Interviewer: The target is a CARD domain-containing protein from Aquarana catesbeiana.

Its sequence: MKRHQKRDVHHGDIKRLCQQMHAYSDSSVRMIYEYYKDDLMNILGNIDTHALLSQLSEKNVLNAENYLSFANKCESDDLPAKLYQDILKLGREAVIGFWEFLCALQKVHPNPNLLAVLDEINHTGNTILY

The starting minibinder: MSEEELERIYERRERILREIYRGFKDDPEVREKVFLYALLNAAARRGYKKFEEEEREMDRFLEEMLEKARERLRRRRQ

In silico complex, binder last:
Amino acid sequence: MKRHQKRDVHHGDIKRLCQQMHAYSDSSVRMIYEYYKDDLMNILGNIDTHALLSQLSEKNVLNAENYLSFANKCESDDLPAKLYQDILKLGREAVIGFWEFLCALQKVHPNPNLLAVLDEINHTGNTILY
Amino acid sequence: MSEEELERIYERRERILREIYRGFKDDPEVREKVFLYALLNAAARRGYKKFEEEEREMDRFLEEMLEKARERLRRRRQ
């Protein structure tokens, strides 16, 4: 048997991980999100929340009712914790959409805390392949 | 337990996870679990203590799957 390993050789791109997460179980998507809970809450406190909500709406993971509910919470003192939990409650597509938003955000507005998270995920994938 | 002993544990887990990945490359469920546990091991290395039961589950998985992966790799070399 001869096998090409090109699809599995490299996990250095978090964008590819997000694509692979669409095939993961709900439990795995949730656990990856929870492994980074404190980091993600910190990041949520320092990003443009309206940009996040707009992108999730474009992906059809928010309906108009959910969008308005989140927009009203943007004035809340505990917004990062509420938004973290609300994204999780919306399900896997919202969680994956959030990771995709963060990858795109890092390209435009680098954040050192976000870079550390994305680098760990990328490095972990690369370490396992070798 | 010392920092050096903990680091040896994390390194051993990584080596076993890599071996399991290679032995089960064509099995998407095993690949998914290997990556999930690799991230858990990274979290433990950072000092996260929230996931101690999950770490025990990982160690049981490593113990179960290592010899199976080695057998698969031996068969491919035939």
């Amino acid at each position: 048997m001869k096998r090409h390993q090109k699809r599995d050789v490299h996990h250095g791109d978090i964008k590819r991980l997000c694509q692979q997460m669409h095939a993961y179980s709900d439990s795995s998507v949730r656990m990856i999100y929870e492994y980074y809970k404190d980091d993600l809450m910190n990041i949520l406190g320092n990003i443009d929340t309206h940009a996040l909500l707009s992108q999730l709406s474009e992906k059809n993971v928010l309906n108009a009712e959910n969008y308005l509910s989140f927009a009203n919470k943007c004035e809340s003192d505990d917004l990062p914790a509420k938004l973290y939990q609300d994204i999780l409650k919306l399900g896997r597509e919202a969680v994956i959409g959030f990771w995709e938003f963060l990858c795109a955000l890092q390209k435009v507005h680098p954040n050192p805390n976000l870079l550390a998270v994305l680098d760990e995920i990328n490095h972990t994938g690369n370490t396992i392949l070798y | 337990m010392s920092e050096e002993e903990l680091e040896r544990i994390y390194e051993r887990r990584e080596r076993i996870l890599r071996e399991i990945y290679r032995g089960f490359k064509d099995d998407p469920e095993v690949r998914e679990k290997v990556f999930l546990y690799a991230l858990l091991n990274a979290a433990a290395r950072r000092g996260y203590k929230k996931f101690e039961e999950e770490e025990r589950e990982m160690d049981r998985f490593l113990e179960e799957m290592l010899e199976k992966a080695r057998e698969r790799l031996r068969r491919r070399r035939q």

Designer: All structures and binding outcomes here are computational estimates, and none has been measured.

Interviewer: Take E32K/L40I/Y48R. The binder's E32 lies against target Y24 and S28, hydrogen bonding to S25 and S28. Its L40 rests on target Y35, and its Y48 grazes target Y35, D38 and D39. Does this variant damage binding?

Designer: It does; predicted binding suffers badly. No reliable bound arrangement emerges. Lysine cannot accept the serines' hydrogen bonds as glutamate can, which may matter, but three simultaneous substitutions leave the cause open.

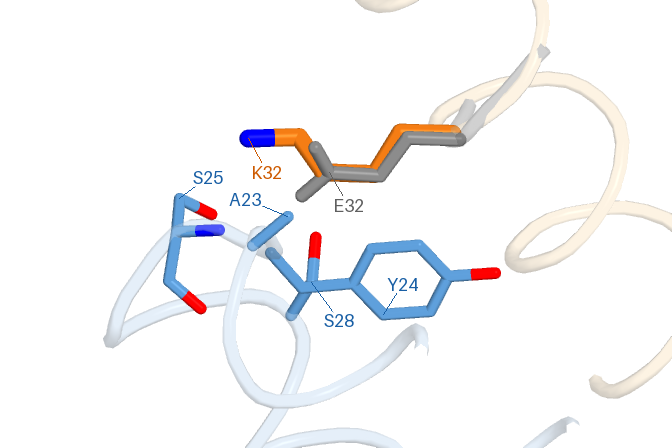
E32K laid onto the earlier design's pose near target Y24, S25 and S28, with the old side chain gray, the new one orange and target residues blue. In every panel, a dashed line is a polar contact in that particular model; some don't hold up in repeat predictions, and the text doesn't count them.

Interviewer: Is binding preserved with E32A alone, which shortens that same glutamate in the binder's second helix?

Designer: No, it's predicted to fall sharply, again without a credible pose. Alanine has no polar side chain to offer target S25 and S28, suggesting that those hydrogen bonds help anchor the binder.

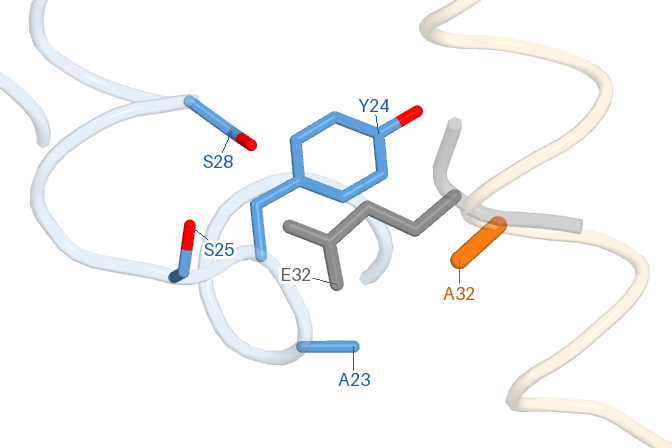
E32A beside target Y24, S25 and S28.

Interviewer: The binder's A42, further along that helix, sits against target E120. Does A42N favour binding or disfavour it?

Designer: Neither, the prediction suggests. Asparagine keeps that contact and hydrogen bonds to target T124, while the binder's R46 stops packing against E120. The gain and loss may cancel. The starting design remains the incumbent.

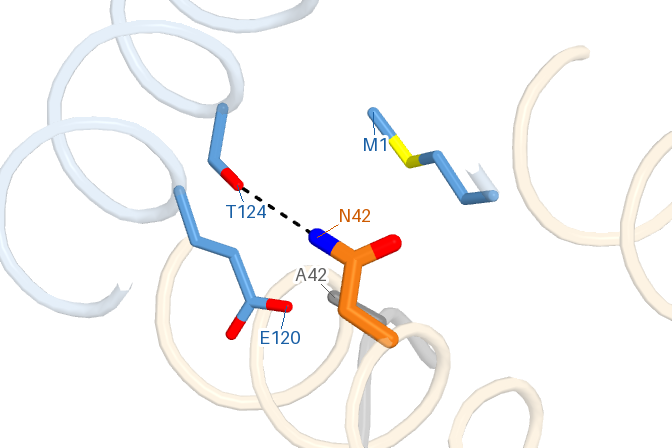
A42N with target E120 and T124.

Interviewer: Next is L40G/Y48R/K49I. The binder's L40 leans on target Y35. In the loop after the second helix, Y48 only brushes the target and K49 makes no lasting contact. Is this a stronger binder than the incumbent, or a weaker one?

Designer: A stronger one, by prediction, and it becomes the incumbent. R48 forms salt bridges with target D39 and E120 and lies against target Y36. I49 settles on target Y35, which G40 now hardly reaches. The binder's L36 gains contacts with target S28 and M31 and a backbone hydrogen bond to Y35, though its R46 and F51 lose some packing.

A positive charge between acidic residues and a hydrophobic side chain on a tyrosine both make sense, but no substitution can take sole credit. Y48R also appeared alongside E32K, so it doesn't guarantee a gain.

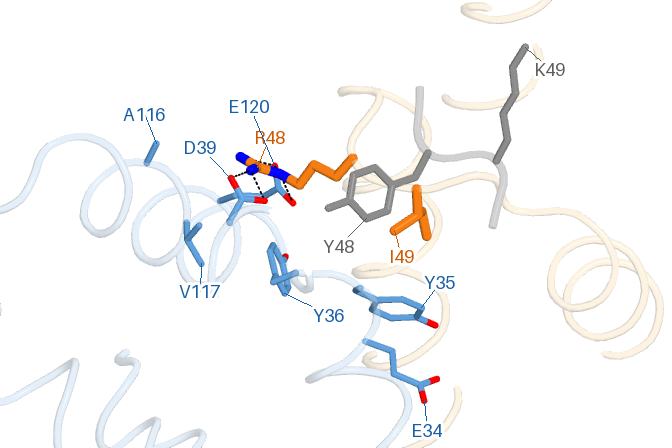
Y48R and K49I, with the old binder laid onto the new pose, near target Y35, Y36, D39 and E120.

Interviewer: In that incumbent, the binder's R18, on the first helix, hydrogen bonds to the backbone of target T127 and touches I128. Its A38 also meets I128, and its L36 covers target S28, M31 and Y35. Is R18L/L36Q/A38S predicted to be the better binder?

Designer: No, it's predicted to be far worse, with no dependable placement on the target. Leucine cannot supply arginine's side-chain hydrogen bond, while glutamine and serine bring polar groups to largely hydrophobic contacts. Any of these could contribute.

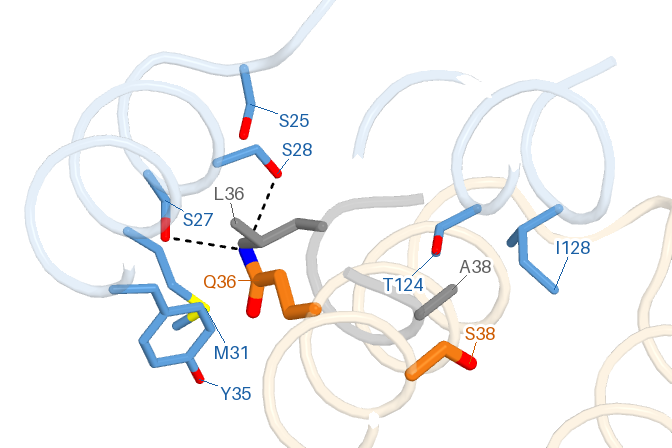
L36Q and A38S with target S28, M31, Y35 and I128.

Interviewer: Could you say whether E32F is a favourable change? It puts an aromatic ring where the binder's glutamate meets target Y24, S25 and S28.

Designer: It's strongly unfavourable in the prediction, and no convincing complex forms. A ring might in principle stack on Y24, but phenylalanine cannot replace the hydrogen bonds to the serines.

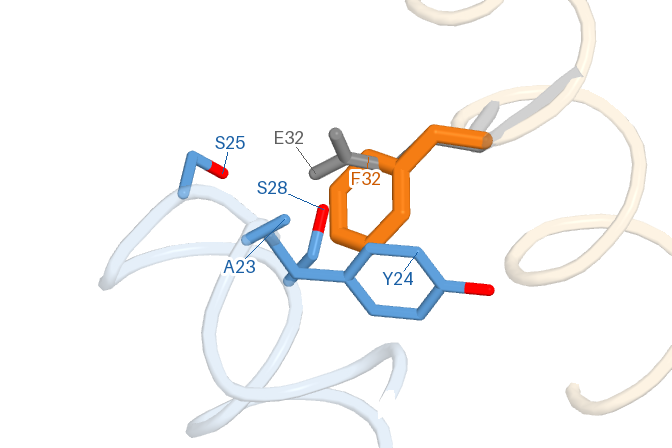
E32F laid onto the earlier design's pose beside target Y24, S25 and S28.

Interviewer: Does E32W, with a larger ring at that same serine contact, damage binding?

Designer: It does; modelled binding drops steeply, and the pose is again uncertain. Tryptophan can donate a hydrogen bond, but this site probably needs an acceptor. Bulk alone is an unlikely explanation, since small alanine fares badly too.

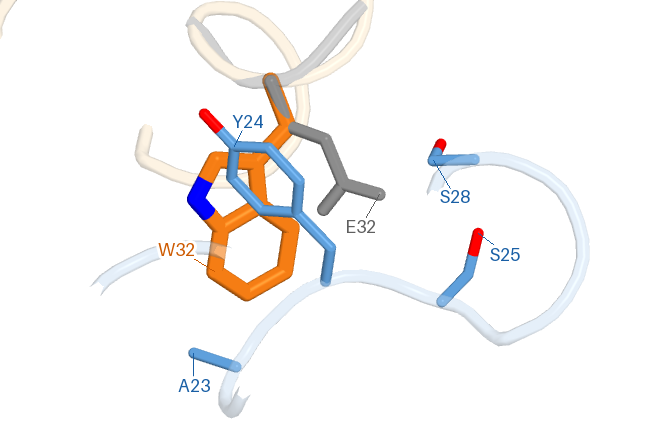
E32W laid onto the earlier design's pose near target Y24, S25 and S28.

Interviewer: E32Q keeps the length of the glutamate that reaches target S25 and S28 but removes its charge. Is binding preserved?

Designer: No, it's predicted to be much reduced. Glutamine still touches target Y24 and hydrogen bonds to S28, but the bonds to the S25 side chain and backbone disappear. The binder's L36 also loses packing on target Y35, and its E54 on M31. The full network seems to need a carboxylate, with both oxygens accepting.

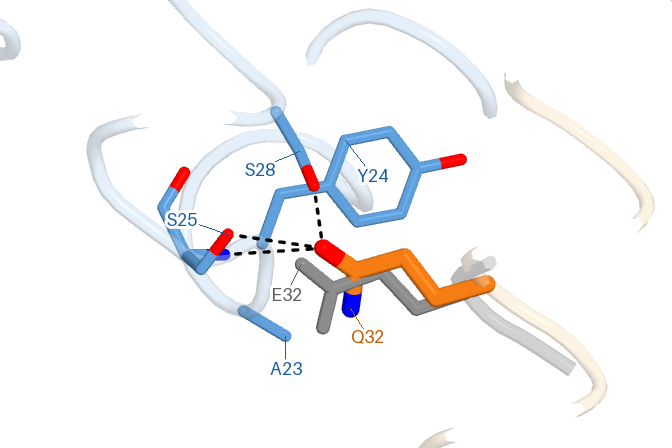
E32Q with target Y24, S25 and S28.

Interviewer: Consider R48F/I49E/E53P. The binder's R48 bridges target D39 and E120, its I49 lies on target Y35, and its E53, in the third helix, has no regular contact. Does this favour binding or disfavour it?

Designer: It disfavours it, according to the prediction. None of the new residues holds a steady contact. The binder's R46 picks up a salt bridge to target D39 and its A43 meets Y35, apparently without making up the difference. Losing the loop's contacts is a plausible cause, though proline could also disturb the helix.

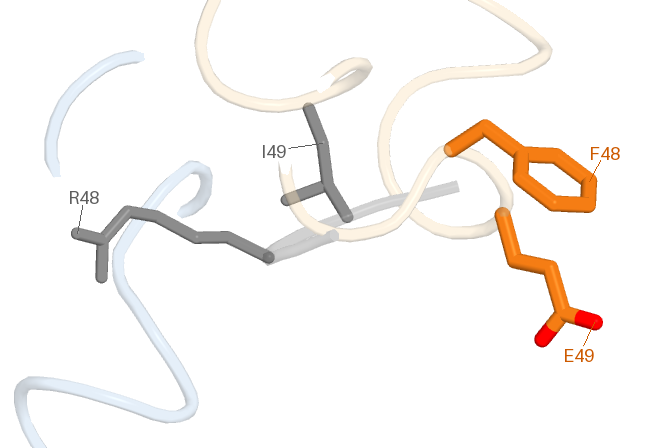
R48F and I49E, with the old binder laid onto the new pose and no target residue close enough to draw.

Interviewer: The binder's Y21, in the first helix, rests on target I128 and L129. Is Y21W stronger or weaker than the incumbent?

Designer: Neither; it's expected to bind equivalently. Tryptophan lies on target L129 and Y130 instead. The binder's E14 moves from target T127 to I128, and its R18 shifts its hydrogen bond the same way. The target's tail seems to accommodate either ring, trading contacts without a net gain.

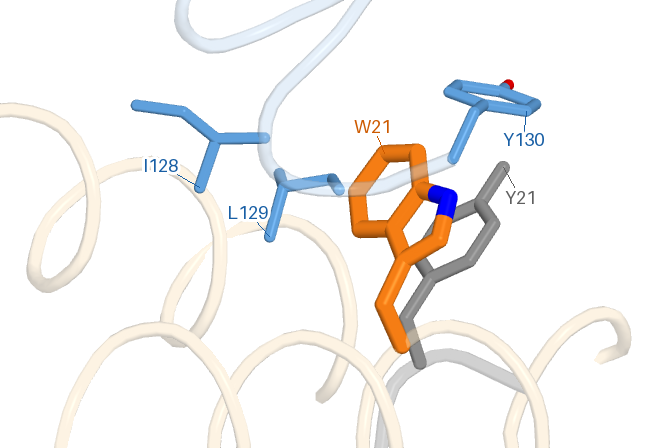
Y21W with target I128, L129 and Y130.

Interviewer: The binder's A43, in the second helix, just skims target Y35 and E120. Is A43V predicted to be the better binder?

Designer: No, it's predicted to be comparable. Valine reaches target Y35 and Y36, and the binder's R46 gains a salt bridge to D39. However, its R48 loses packing on Y36 and E120, its R18 loses the bond to T127, and its E54 approaches the like-charged target E34. These may offset each other, and the incumbent stays.

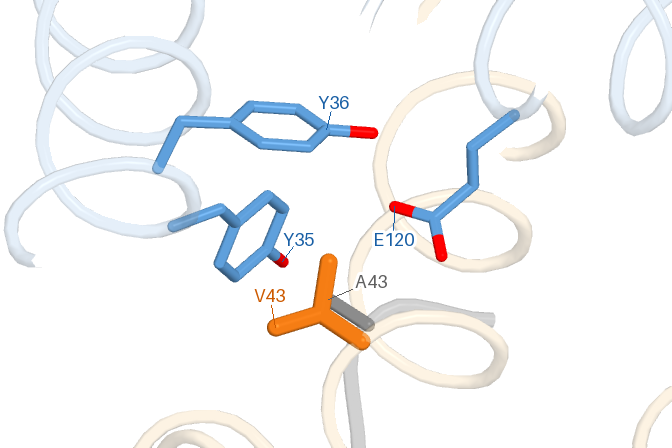
A43V with target Y35, Y36 and E120.

Interviewer: Is L36V a favourable change? That binder leucine contacts target S28, M31 and Y35, with its backbone hydrogen bonded to Y35.

Designer: Yes, it's predicted to be favourable, and the variant becomes the incumbent. Valine keeps all those contacts and adds target I32. The binder's Y37 now meets target M31, while its E54 loses packing there. A shorter, branched hydrophobic side chain probably lets the second helix sit more snugly against the target.

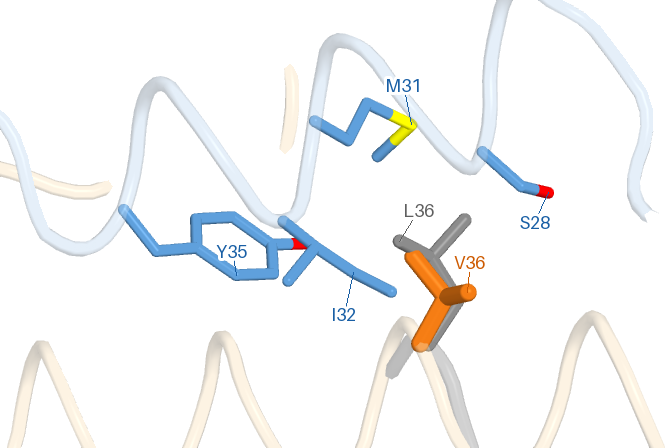
L36V with target S28, M31, I32 and Y35.

Interviewer: On that background, take Y21I/E32D/A43Q. The binder's Y21 touches target I128 and L129, its E32 bonds to S25 and S28, and its A43 is only just within reach of Y35 and E120. Does this damage binding?

Designer: It does; computed binding suffers heavily. I21 retains only target L129, Q43 meets target Y36, and D32 touches Y24 without bonding to either serine. The binder's V36 also loses its backbone bond to target Y35. Aspartate may be too short despite its charge, although the other substitutions could share the blame.

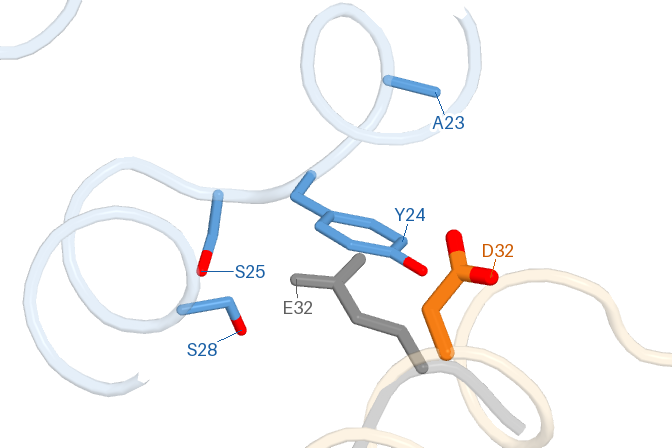
E32D beside target Y24, S25 and S28.

Interviewer: The binder's K25, in the loop after the first helix, has no persistent contact with the target. Is binding preserved with K25R?

Designer: Yes, essentially preserved in the prediction. Arginine only grazes target L129. Exchanging positive residues at the rim probably changes too little to matter, and K25 stays.

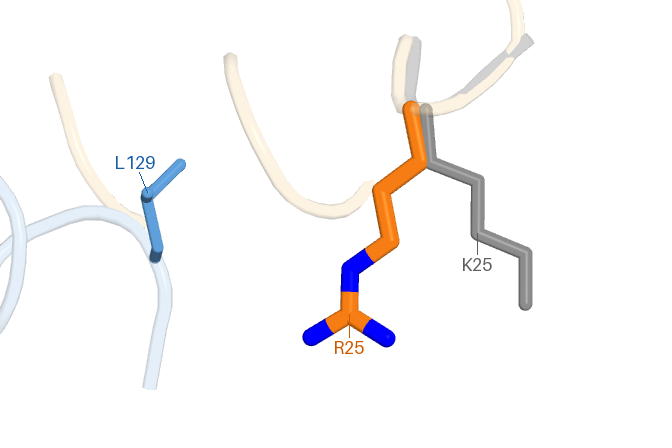
K25R near target L129.

Interviewer: The binder's E54, in the third helix, now makes only glancing contact with target M31. Does E54I favour binding or disfavour it?

Designer: Neither, as modelled, so it isn't kept. Isoleucine does pack against M31, a reasonable hydrophobic pairing, but the contacts don't explain why that brings no gain.

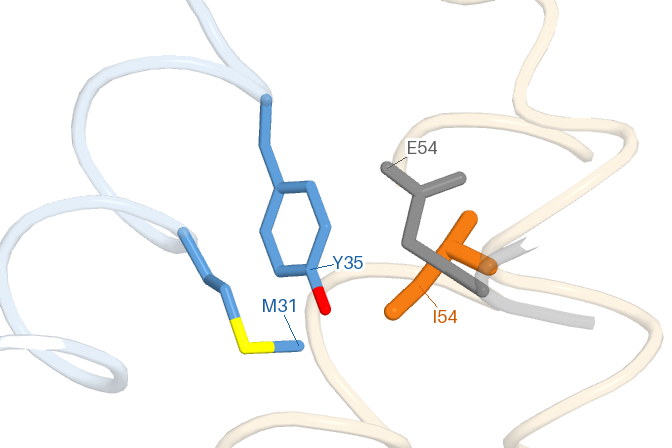
E54I with target M31 and Y35.

Interviewer: In the incumbent, the binder's R18 lies against target I128 and no longer bonds to T127. Is R18K stronger or weaker?

Designer: Neither; predicted binding is equivalent. Lysine keeps the I128 contact, presumably because both residues have a long hydrocarbon stem. The incumbent is unchanged.

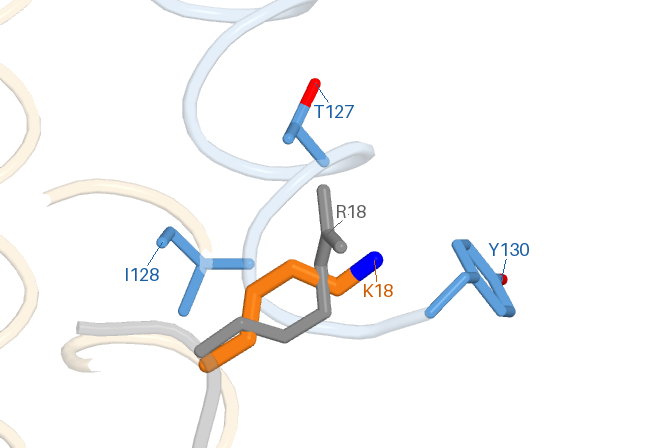
R18K with target T127, I128 and Y130.

Interviewer: Which design comes out best overall?

Designer: The one carrying L36V/L40G/Y48R/K49I. It is predicted to bind far better than the start, with a confidently modelled interface.

Its sequence: MSEEELERIYERRERILREIYRGFKDDPEVREKVFVYALGNAAARRGRIKFEEEEREMDRFLEEMLEKARERLRRRRQ

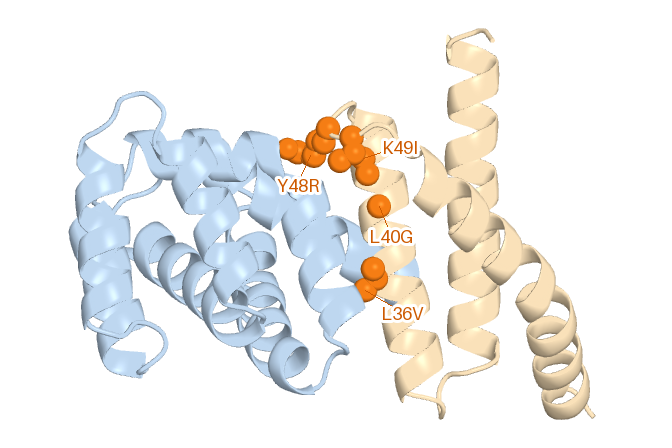
The whole final complex, with the target pale blue, the binder pale orange and side chains that differ from the start as orange spheres.

Interviewer: What does this target want from a binder?

Designer: The predictions favour glutamate at binder position 32, apparently for both its charge and its reach to target S25 and S28. They also favour a hydrophobic face on the second helix, with valine preferred to leucine at 36, against target M31, I32 and Y35. Beside it, the binder's F35 meets target L17, T124 and G125, and its L39 meets I32, Y35, I121 and T124, though neither was varied.

In the binder's loop, they favour arginine at 48 for target D39 and E120 and isoleucine at 49 for target Y35, a pair that arrived together with glycine at 40. Along the target's tail, binder position 21 accepts either tyrosine or tryptophan, and 18 either arginine or lysine. Extra contacts at binder positions 42, 43 and 54 bring no predicted gain.

Above all, the predictions argue against replacing the binder's E32. More tentatively, since these changes came in combinations, they argue against polar residues at binder positions 36 and 38, and against giving up the loop's positive and hydrophobic pair.